# Mutating a nanobody against the terminase small subunit

The target was the terminase small subunit from Bacillota: MDRITKQTPEGYTAEGVDEAVLLAALGKYEDLYESVEAELELVRLNLQELSKAGKARSATYTMLTGSRFMLEEMQKRLNEPAADVAGRLNALKRQLEPEDDGFRDVE

The starting nanobody, numbered sequentially along its chain, was: EVQLVESGGGLVQPGGSLRLSCAASGFTFSIAVMAWFRQAPGKEREGVSGIIIIYGRTYYADSVKGRFTISSDNAKNTVYLQMNSLRPEDTAVYYCARGYPLFGMILPEEAYDYWGKGTLVTVSS

Computed backbone of the complex, before any changes:
């Protein structure tokens, strides 16, 4: 996916990008955001129903709890995205490359 | 008590159509994931189609995509499978199932814990 905004000290800009392109992109991410929230609520309601039916120790309940955790993590990432993950990963890869005899502490 | 009652099966010629119904009770229908499975003689039961009721979001096995349509009537707690362009390989017992919104697991049998008794569909000339 190609980036269509640019982050500046004053916030995001989208110079030279058609408004229709901006709206389509925003709507897609807003739909994703809302779908994660709605699906998480649906999962919680089903966990409640299983618990009321005495099935909180079932394999189904355990698997559905896994879905809840994944959706909660997705929601956290949508609300608090990590900045420059690619740059941080590239820096880590350089630290792990051998330079003579092995790893060293930060100099 | 959860009950799932299938109906609408029968004998049909290749190229024909059938509509299956599944009347559901004993659980909160609007929050359920409902699905159709089928089992042909000597084969393992396989997922055919599923629907997340509150969203109306539908899922299909590749073998039936474009020919089968799953739908629901939420006021009647009923799920339907419209089967068009039927082929002899669609011959099977079709089961209605109630399951849960397990992330990435809509068609696998493991997502479902309540099953109907099934309705036989025979596609034969």
């Amino acid at each position: 996916m190609d980036r269509i905004t640019k982050q500046t000290p004053e916030g995001y800009t989208a110079e030279g990008v058609d408004e229709a392109v901006l709206l389509a992109a925003l709507g897609k991410y807003e739909d994703l955001y809302e779908s994660v929230e709605a699906e998480l609520e649906l999962v919680r309601l089903n966990l409640q129903e299983l618990s009321k039916a005495g099935k909180a120790r079932s394999a189904t309940y355990t698997m559905l709890t896994g879905s809840r955790f994944m959706l909660e993590e997705m929601q956290k990432r949508l609300n608090e995205p990590a900045a420059d993950v690619a740059g941080r990963l590239n820096a880590l890869k350089r630290q792990l490359e051998p330079e003579d005899d092995g790893f060293r502490d930060v100099e | 008590e959860v009950q799932l009652v299938e109906s609408g099966g029968g004998l049909v010629q290749p190229g024909g159509s059938l509509r299956l119904s599944c009347a559901a009770s004993g659980f909160t229908f609007s929050i359920a994931v409902m699905a159709w499975f089928r089992q042909a003689p000597g084969k393992e039961r396989e997922g055919v189609s599923g629907i997340i009721i509150i969203y109306g979001r539908t899922y299909y096995a590749d073998s039936v995509k474009g020919r089968f349509t799953i739908s629901s009537d939420n006021a009647k707690n009923t799920v339907y499978l419209q089967m068009n362009s039927l082929r002899p390989e669609d011959t099977a017992v079709y089961y209605c199932a109630r399951g849960y919104p397990l992330f990435g697991m809509i068609l696998p049998e493991e997502a479902y814990d309540y099953w109907g008794k099934g309705t036989l569909v025979t596609v034969s000339s």

All structures and effects on binding described here were computed predictions, not measurements.

## 1. Position 55

Phenylalanine in place of the binder's Tyr55 improved predicted affinity, and this variant became the baseline. The tyrosine, in CDR2, had rested against the target's Ala38, Glu39 and Leu42 while hydrogen-bonding to the backbone of the first two. Phenylalanine kept the packing without the hydrogen bonds. The ring was probably the useful part, since a hydroxyl may gain little from a helical backbone that is already bonded internally.

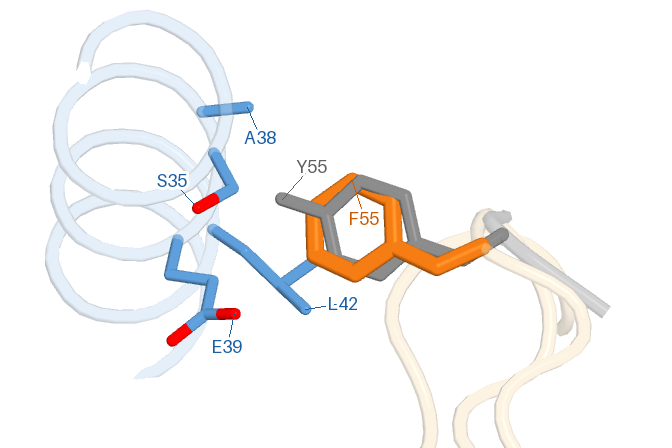
Phenylalanine (orange) in place of the binder's Tyr55 (gray), with target residues Ser35, Ala38, Glu39 and Leu42 in blue. The close-ups each come from a single predicted structure, whose polar contacts are dashed; the description keeps to bonds found in a majority of the models.

## 2. Positions 27, 55 and 102

Giving the baseline tryptophan in place of Phe27, serine in place of Phe55 and methionine in place of Leu102 loosened its predicted grip. Serine lost the ring's packing, tryptophan made no lasting contact, and the binder's Thr28 lost its backbone hydrogen bond to target Glu49. In CDR3, methionine retained the target's Met63 and Leu64 and added Thr60. The missing ring was a plausible cause, although no mutation was tested separately.

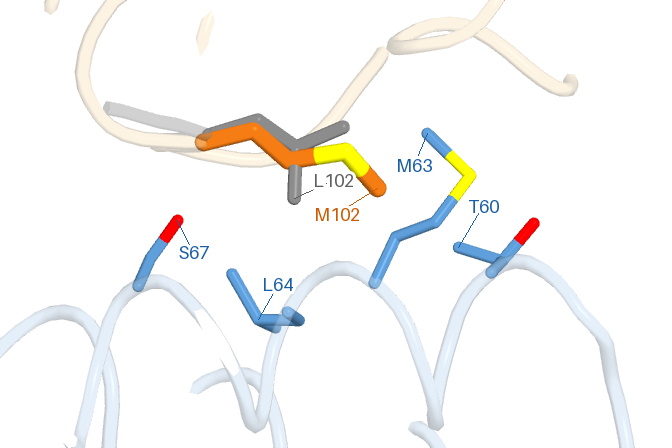
Methionine in place of Leu102, with target residues Thr60, Met63, Leu64 and Ser67.

## 3. Position 31

With asparagine in place of Ile31, predicted binding moved downward. This CDR1 isoleucine had lain against the target's Leu42, Leu45, Asn46 and Glu49. Asparagine kept the backbone hydrogen bond to Asn46 and bonded to Glu49, but gave up the packing, while the binder's Thr28 and Arg98 lost polar contacts. An amide was apparently poor company for the target's leucines.

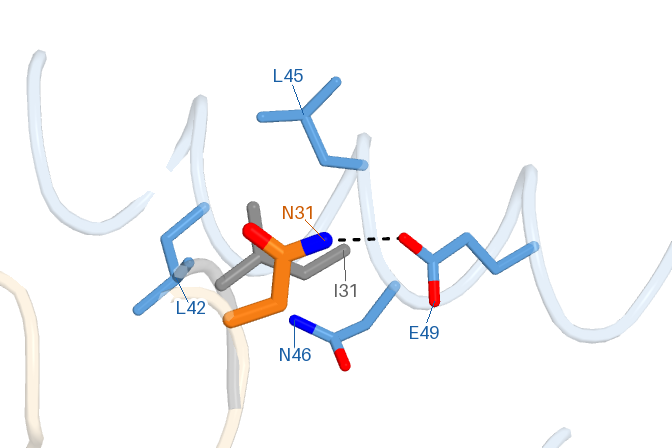
Asparagine in place of Ile31, with target residues Leu42, Leu45, Asn46 and Glu49.

## 4. Position 31

Lysine in place of Ile31 was predicted to be strongly unfavorable. The binder could not be positioned reliably, so its new contacts were unknown. Although the target's Glu49 offered an opposite charge nearby, bringing a charged group against Leu42 and Leu45 may have cost more than any pairing could repay.

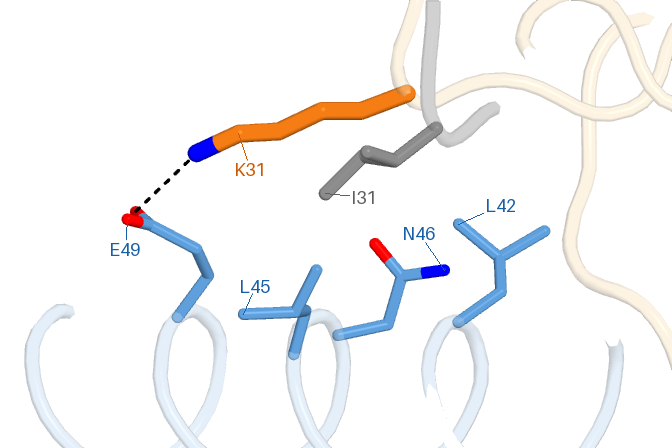
Lysine in place of Ile31, with target residues Leu42, Leu45, Asn46 and Glu49.

## 5. Position 57

Carrying valine in place of Arg57, the binder was essentially unchanged in predicted binding, and the baseline kept arginine. That CDR2 residue had formed a salt bridge with the target's Glu39, whereas valine found no regular partner. The bridge seemed to contribute little, as often happens when water competes for both charges.

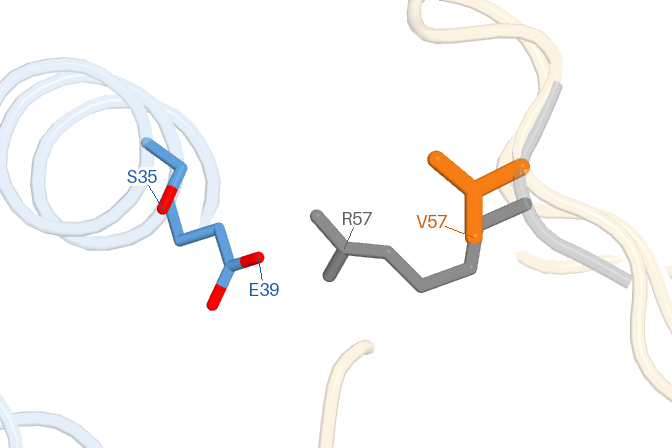
Valine in place of Arg57, with target residues Ser35 and Glu39.

## 6. Positions 31, 55 and 110

With glycine in place of Ile31, tyrosine in place of Phe55 and serine in place of Glu110, modelled binding appeared greatly diminished. No dependable complex emerged. Glycine removed the side chain that had covered the target's Leu42 and Leu45, tyrosine reversed the earlier gain, and serine replaced a CDR3 residue that had only grazed target Met63. The first two were the likelier causes, but their shares could not be separated.

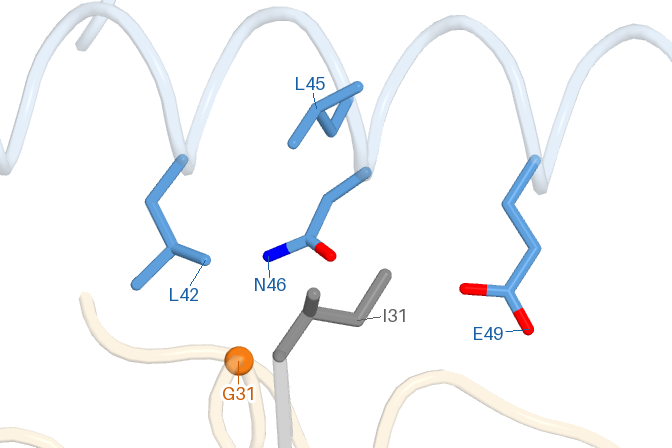
Glycine in place of Ile31, with target residues Leu42, Leu45, Asn46 and Glu49.

## 7. Position 100

Aspartate in place of Tyr100 sharply weakened predicted affinity. The CDR3 tyrosine had packed among the target's Asn46, Leu50, Thr60 and Leu64, spanning two helical segments. The variant had no convincing placement, presumably because a short, charged side chain could not cover this largely nonpolar surface.

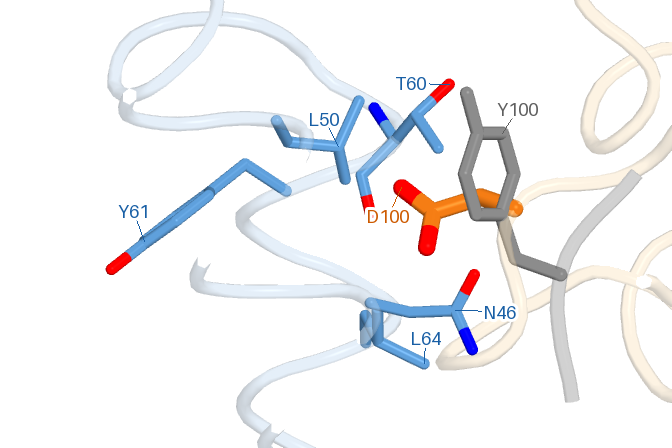
Aspartate in place of Tyr100, laid onto the earlier design's pose, with target residues Asn46, Leu50, Thr60, Tyr61 and Leu64.

## 8. Positions 31, 55 and 101

Introducing leucine in place of Ile31, methionine in place of Phe55 and phenylalanine in place of Pro101 greatly loosened the predicted grip and left the binding geometry uncertain. The CDR3 proline had nestled against the target's Leu42, Val43, Asn46 and Leu64. All three replacements were hydrophobic, suggesting that shape mattered too. Phenylalanine may have crowded the site or altered the loop, though its effect was not isolated.

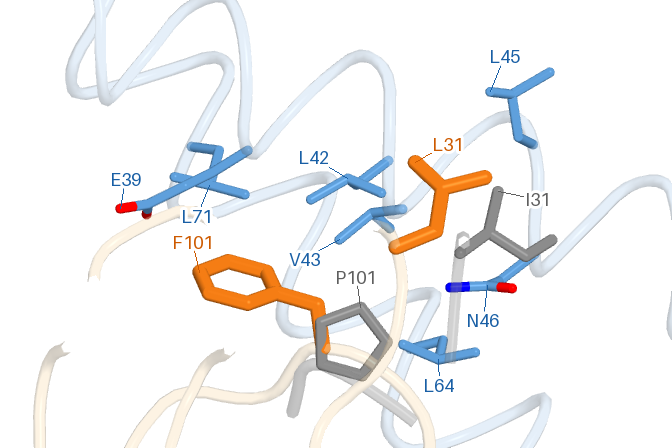
Phenylalanine in place of Pro101 and leucine in place of Ile31, with target residues including Leu42, Val43, Leu45, Asn46 and Leu64.

## 9. Position 100

Arginine in place of Tyr100 sent predicted binding steeply downward. No trustworthy arrangement of the two proteins remained. Arginine had the length that aspartate lacked, so reach alone seemed insufficient: a flexible, charged chain was probably ill suited to the target's Leu50 and Leu64, where the ring had lain.

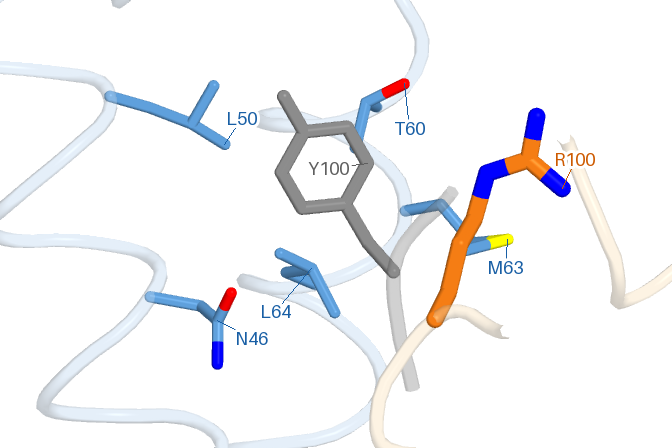
Arginine in place of Tyr100, with target residues Asn46, Leu50, Thr60, Met63 and Leu64.

## 10. Position 31

Methionine in place of Ile31 had no clear effect on predicted binding and was not retained. It preserved packing with the target's Leu45, Asn46 and Glu49, along with the backbone hydrogen bond, but lost Leu42. Elsewhere in the binder, Thr28 and Arg98 lost hydrogen bonds and Glu110 settled against target Met63. Set beside asparagine and lysine, the result suggested that nonpolar character mattered more here than exact shape.

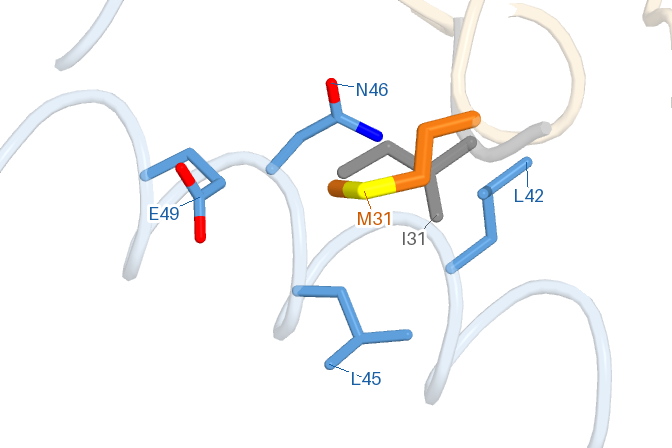
Methionine in place of Ile31, with target residues Leu42, Leu45, Asn46 and Glu49.

## 11. Positions 27, 55 and 100

Carrying tyrosine in place of Phe27, asparagine in place of Phe55 and leucine in place of Tyr100, the binder was severely impaired in predicted binding. Its contacts could not be assigned with confidence. Phe27 had been marginal, but the other mutations removed rings from both the target's Ala38 patch and its Leu50 patch. Either loss could have been responsible, so leucine at position 100 could not be judged alone.

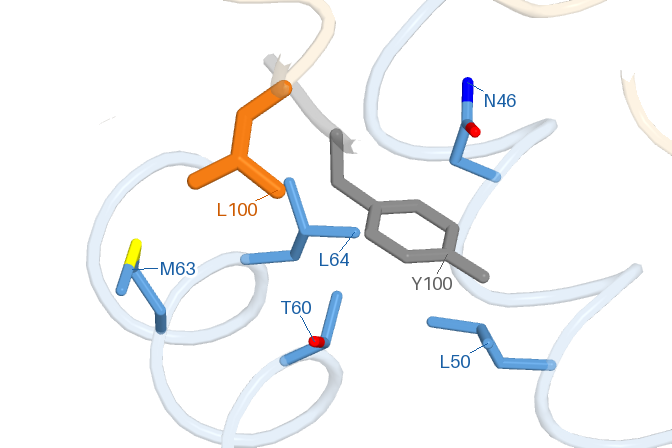
Leucine in place of Tyr100, with target residues Asn46, Leu50, Thr60, Met63 and Leu64.

## 12. Position 27

In the presence of leucine in place of Phe27, computed binding appeared unaffected, and the baseline stood. Both side chains merely brushed the target's Glu49. This CDR1 position seemed too peripheral for its ring to matter much to recognition.

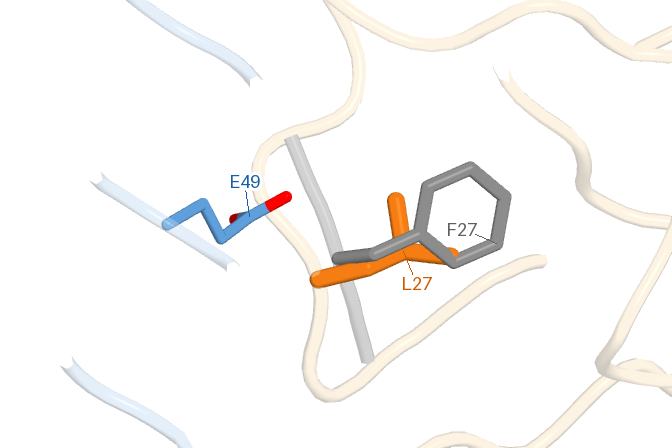
Leucine in place of Phe27, with target residue Glu49.

## 13. Position 100

Serine in place of Tyr100 greatly weakened predicted affinity, leaving no credible model of the complex. Because serine is neutral, unwanted charge could not explain every loss at this position. The common factor was removal of the broad aromatic side chain that had covered the target's Asn46, Leu50, Thr60 and Leu64.

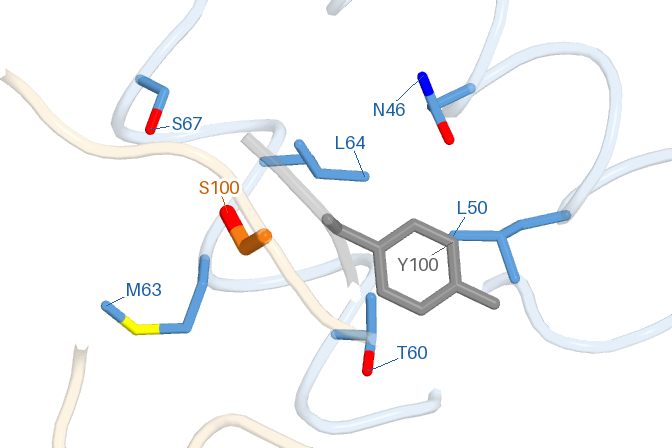
Serine in place of Tyr100, with target residues including Asn46, Leu50, Thr60 and Leu64.

## 14. Position 113

Putting glutamine in place of Asp113 left the predicted grip about the same, and the mutation was not carried forward. The CDR3 aspartate had formed a salt bridge with the target's Lys55. Glutamine instead lay against target Thr60 and hydrogen-bonded to it. Either the new contacts offset the old one, or neither arrangement contributed much.

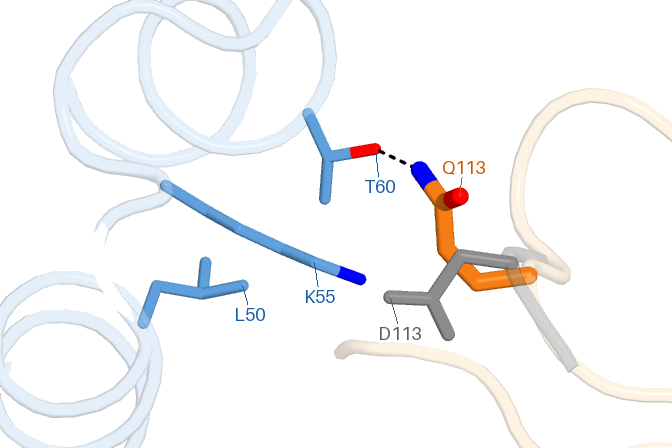
Glutamine in place of Asp113, with target residues Leu50, Lys55 and Thr60.

## 15. Position 114

Methionine in place of Tyr114 moved predicted binding in neither direction, so tyrosine stayed. Its hydrogen bond from CDR3 to the target's Lys55 disappeared, and methionine supplied no replacement. The binder's Thr28 also lost its backbone bond to target Glu49, and Arg98 its links to Asn46 and Glu49. These polar contacts appeared to be dispensable.

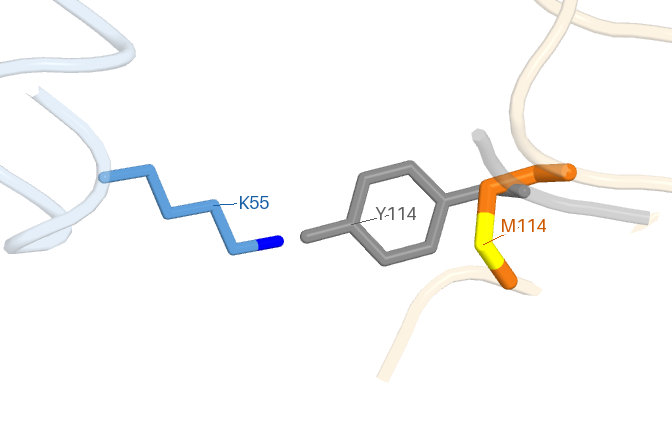
Methionine in place of Tyr114, with target residue Lys55.

## 16. Position 54

Arginine in place of Ile54 was predicted to be favorable and entered the baseline. The CDR2 isoleucine had touched only the target's Leu42. Arginine maintained that contact and added a salt bridge with Glu41. Its hydrocarbon stem probably stood in for isoleucine while its charged tip reached the neighboring acid, gaining an interaction without sacrificing packing.

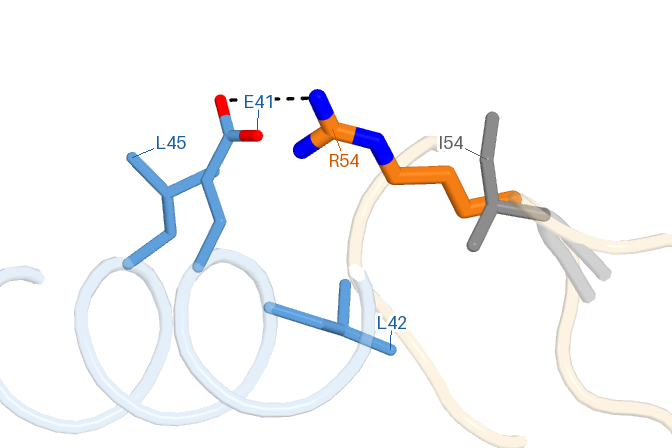
Arginine in place of Ile54, with target residues Glu41, Leu42 and Leu45.

## 17. Positions 28, 56 and 108

Carrying arginine in place of Thr28, aspartate in place of Gly56 and glutamate in place of Pro108, the binder was improved in predicted binding, and all three mutations joined the baseline. In CDR1, Arg28 exchanged threonine's hydrogen bonds to the target's Glu49 for a salt bridge. Positions 56 in CDR2 and 108 in CDR3 had no persistent target contact before or after.

The binder's Phe103 also gained packing against target Glu39 and Val43, while Ile31 lost touch with Glu49 and Arg98 lost its polar links. The new bridge was an attractive explanation, but indirect effects on the loops could equally have contributed.

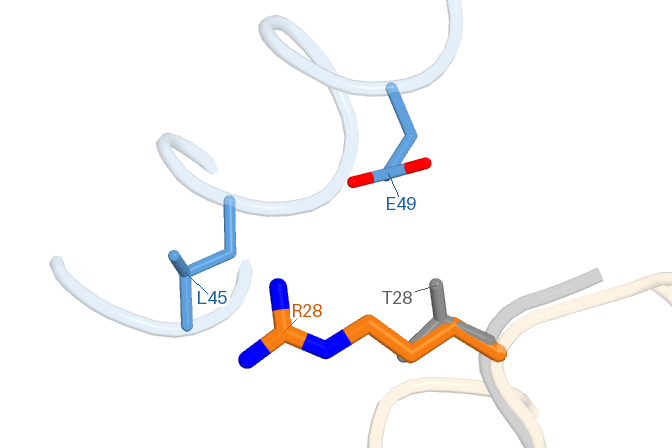
Arginine in place of Thr28, with target residues Leu45 and Glu49.

## 18. Position 103

With tyrosine in place of Phe103, modelled binding appeared greatly diminished. The CDR3 phenylalanine had rested on the target's Glu39 and Val43. Tyrosine lay against Ser35 and Glu39, with a backbone hydrogen bond to the latter, and no longer met Val43. Accommodating the hydroxyl may have drawn the ring off nonpolar surface, although the contacts did not fully explain so large a loss.

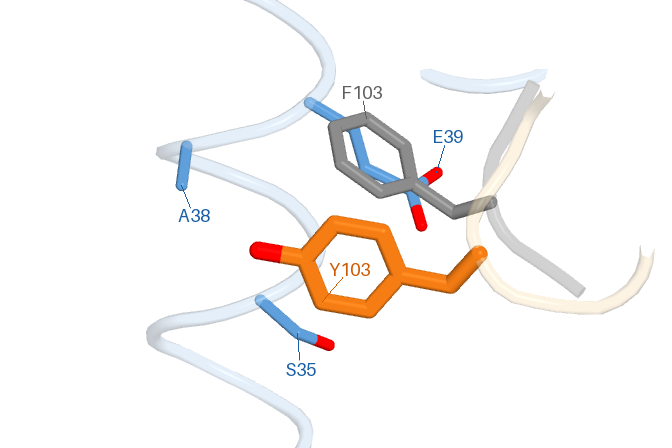
Tyrosine in place of Phe103, with the old binder laid onto the new pose, beside target residues Ser35, Ala38 and Glu39.

## 19. Positions 31, 55 and 103

Histidine in place of Ile31, together with tyrosine in place of both Phe55 and Phe103, sharply weakened predicted affinity. The binder shifted on the target. His31 kept only the backbone bond to target Asn46, Tyr55 traded packing on Glu39 and Leu42 for a hydrogen bond to Glu41, and Tyr103 again left Val43. The binder's Tyr100 and Pro101 lost contact with Leu50 and Leu42, respectively. Since Tyr103 alone had been very damaging, histidine's share remained unclear.

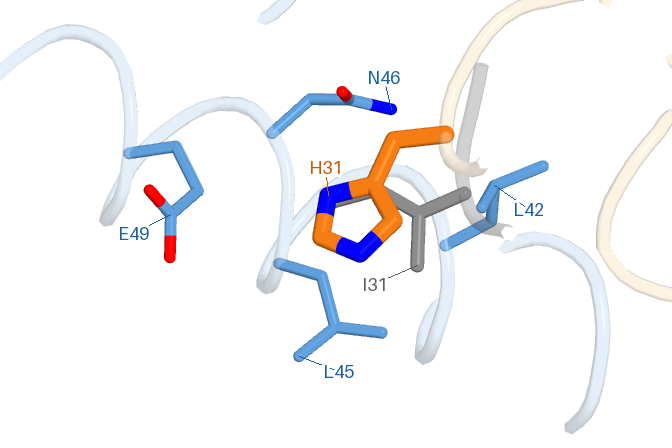
Histidine in place of Ile31, with target residues Leu42, Leu45, Asn46 and Glu49.

## The resulting design

The best design was variant 17, which combined phenylalanine in place of Tyr55, arginine in place of both Ile54 and Thr28, aspartate in place of Gly56 and glutamate in place of Pro108. Its predicted binding was far better than that of the starting nanobody, although the interface was modelled with only moderate confidence.

Its sequence was: EVQLVESGGGLVQPGGSLRLSCAASGFRFSIAVMAWFRQAPGKEREGVSGIIIRFDRTYYADSVKGRFTISSDNAKNTVYLQMNSLRPEDTAVYYCARGYPLFGMILEEEAYDYWGKGTLVTVSS

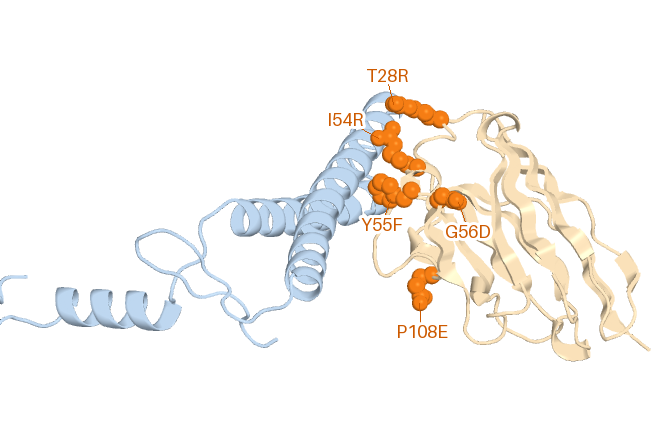
The final complex, with the target in pale blue, the binder in pale orange and side chains that differ from the start as orange spheres.

## What the predictions favored

The predictions favored nonpolar coverage of the target's helical surface around Leu42, Val43, Leu45, Leu50 and Leu64. On the binder, this meant tyrosine at position 100, a hydrophobic chain such as isoleucine or methionine at 31, and phenylalanine in preference to tyrosine at 55 and 103. Pro101 and Leu102 completed the packing, though neither was mutated alone.

Charge appeared most useful beside that core. Arginine at binder position 54 reached the target's Glu41 while preserving packing, and arginine at 28 paired with Glu49 as part of a favorable triple mutation. Salt bridges were not uniformly valuable: the binder's Arg57 and Asp113 could each be replaced with little predicted effect, as could Phe27 and Tyr114.

The changes to avoid were small or charged residues at position 100, polar or charged ones at 31, and a ring hydroxyl at 103. Removing the ring at 55 or enlarging Pro101 was also suspect, on the evidence of combined mutations only. Overall, the predictions favored keeping the hydrophobic contacts intact and adding complementary charge at their border.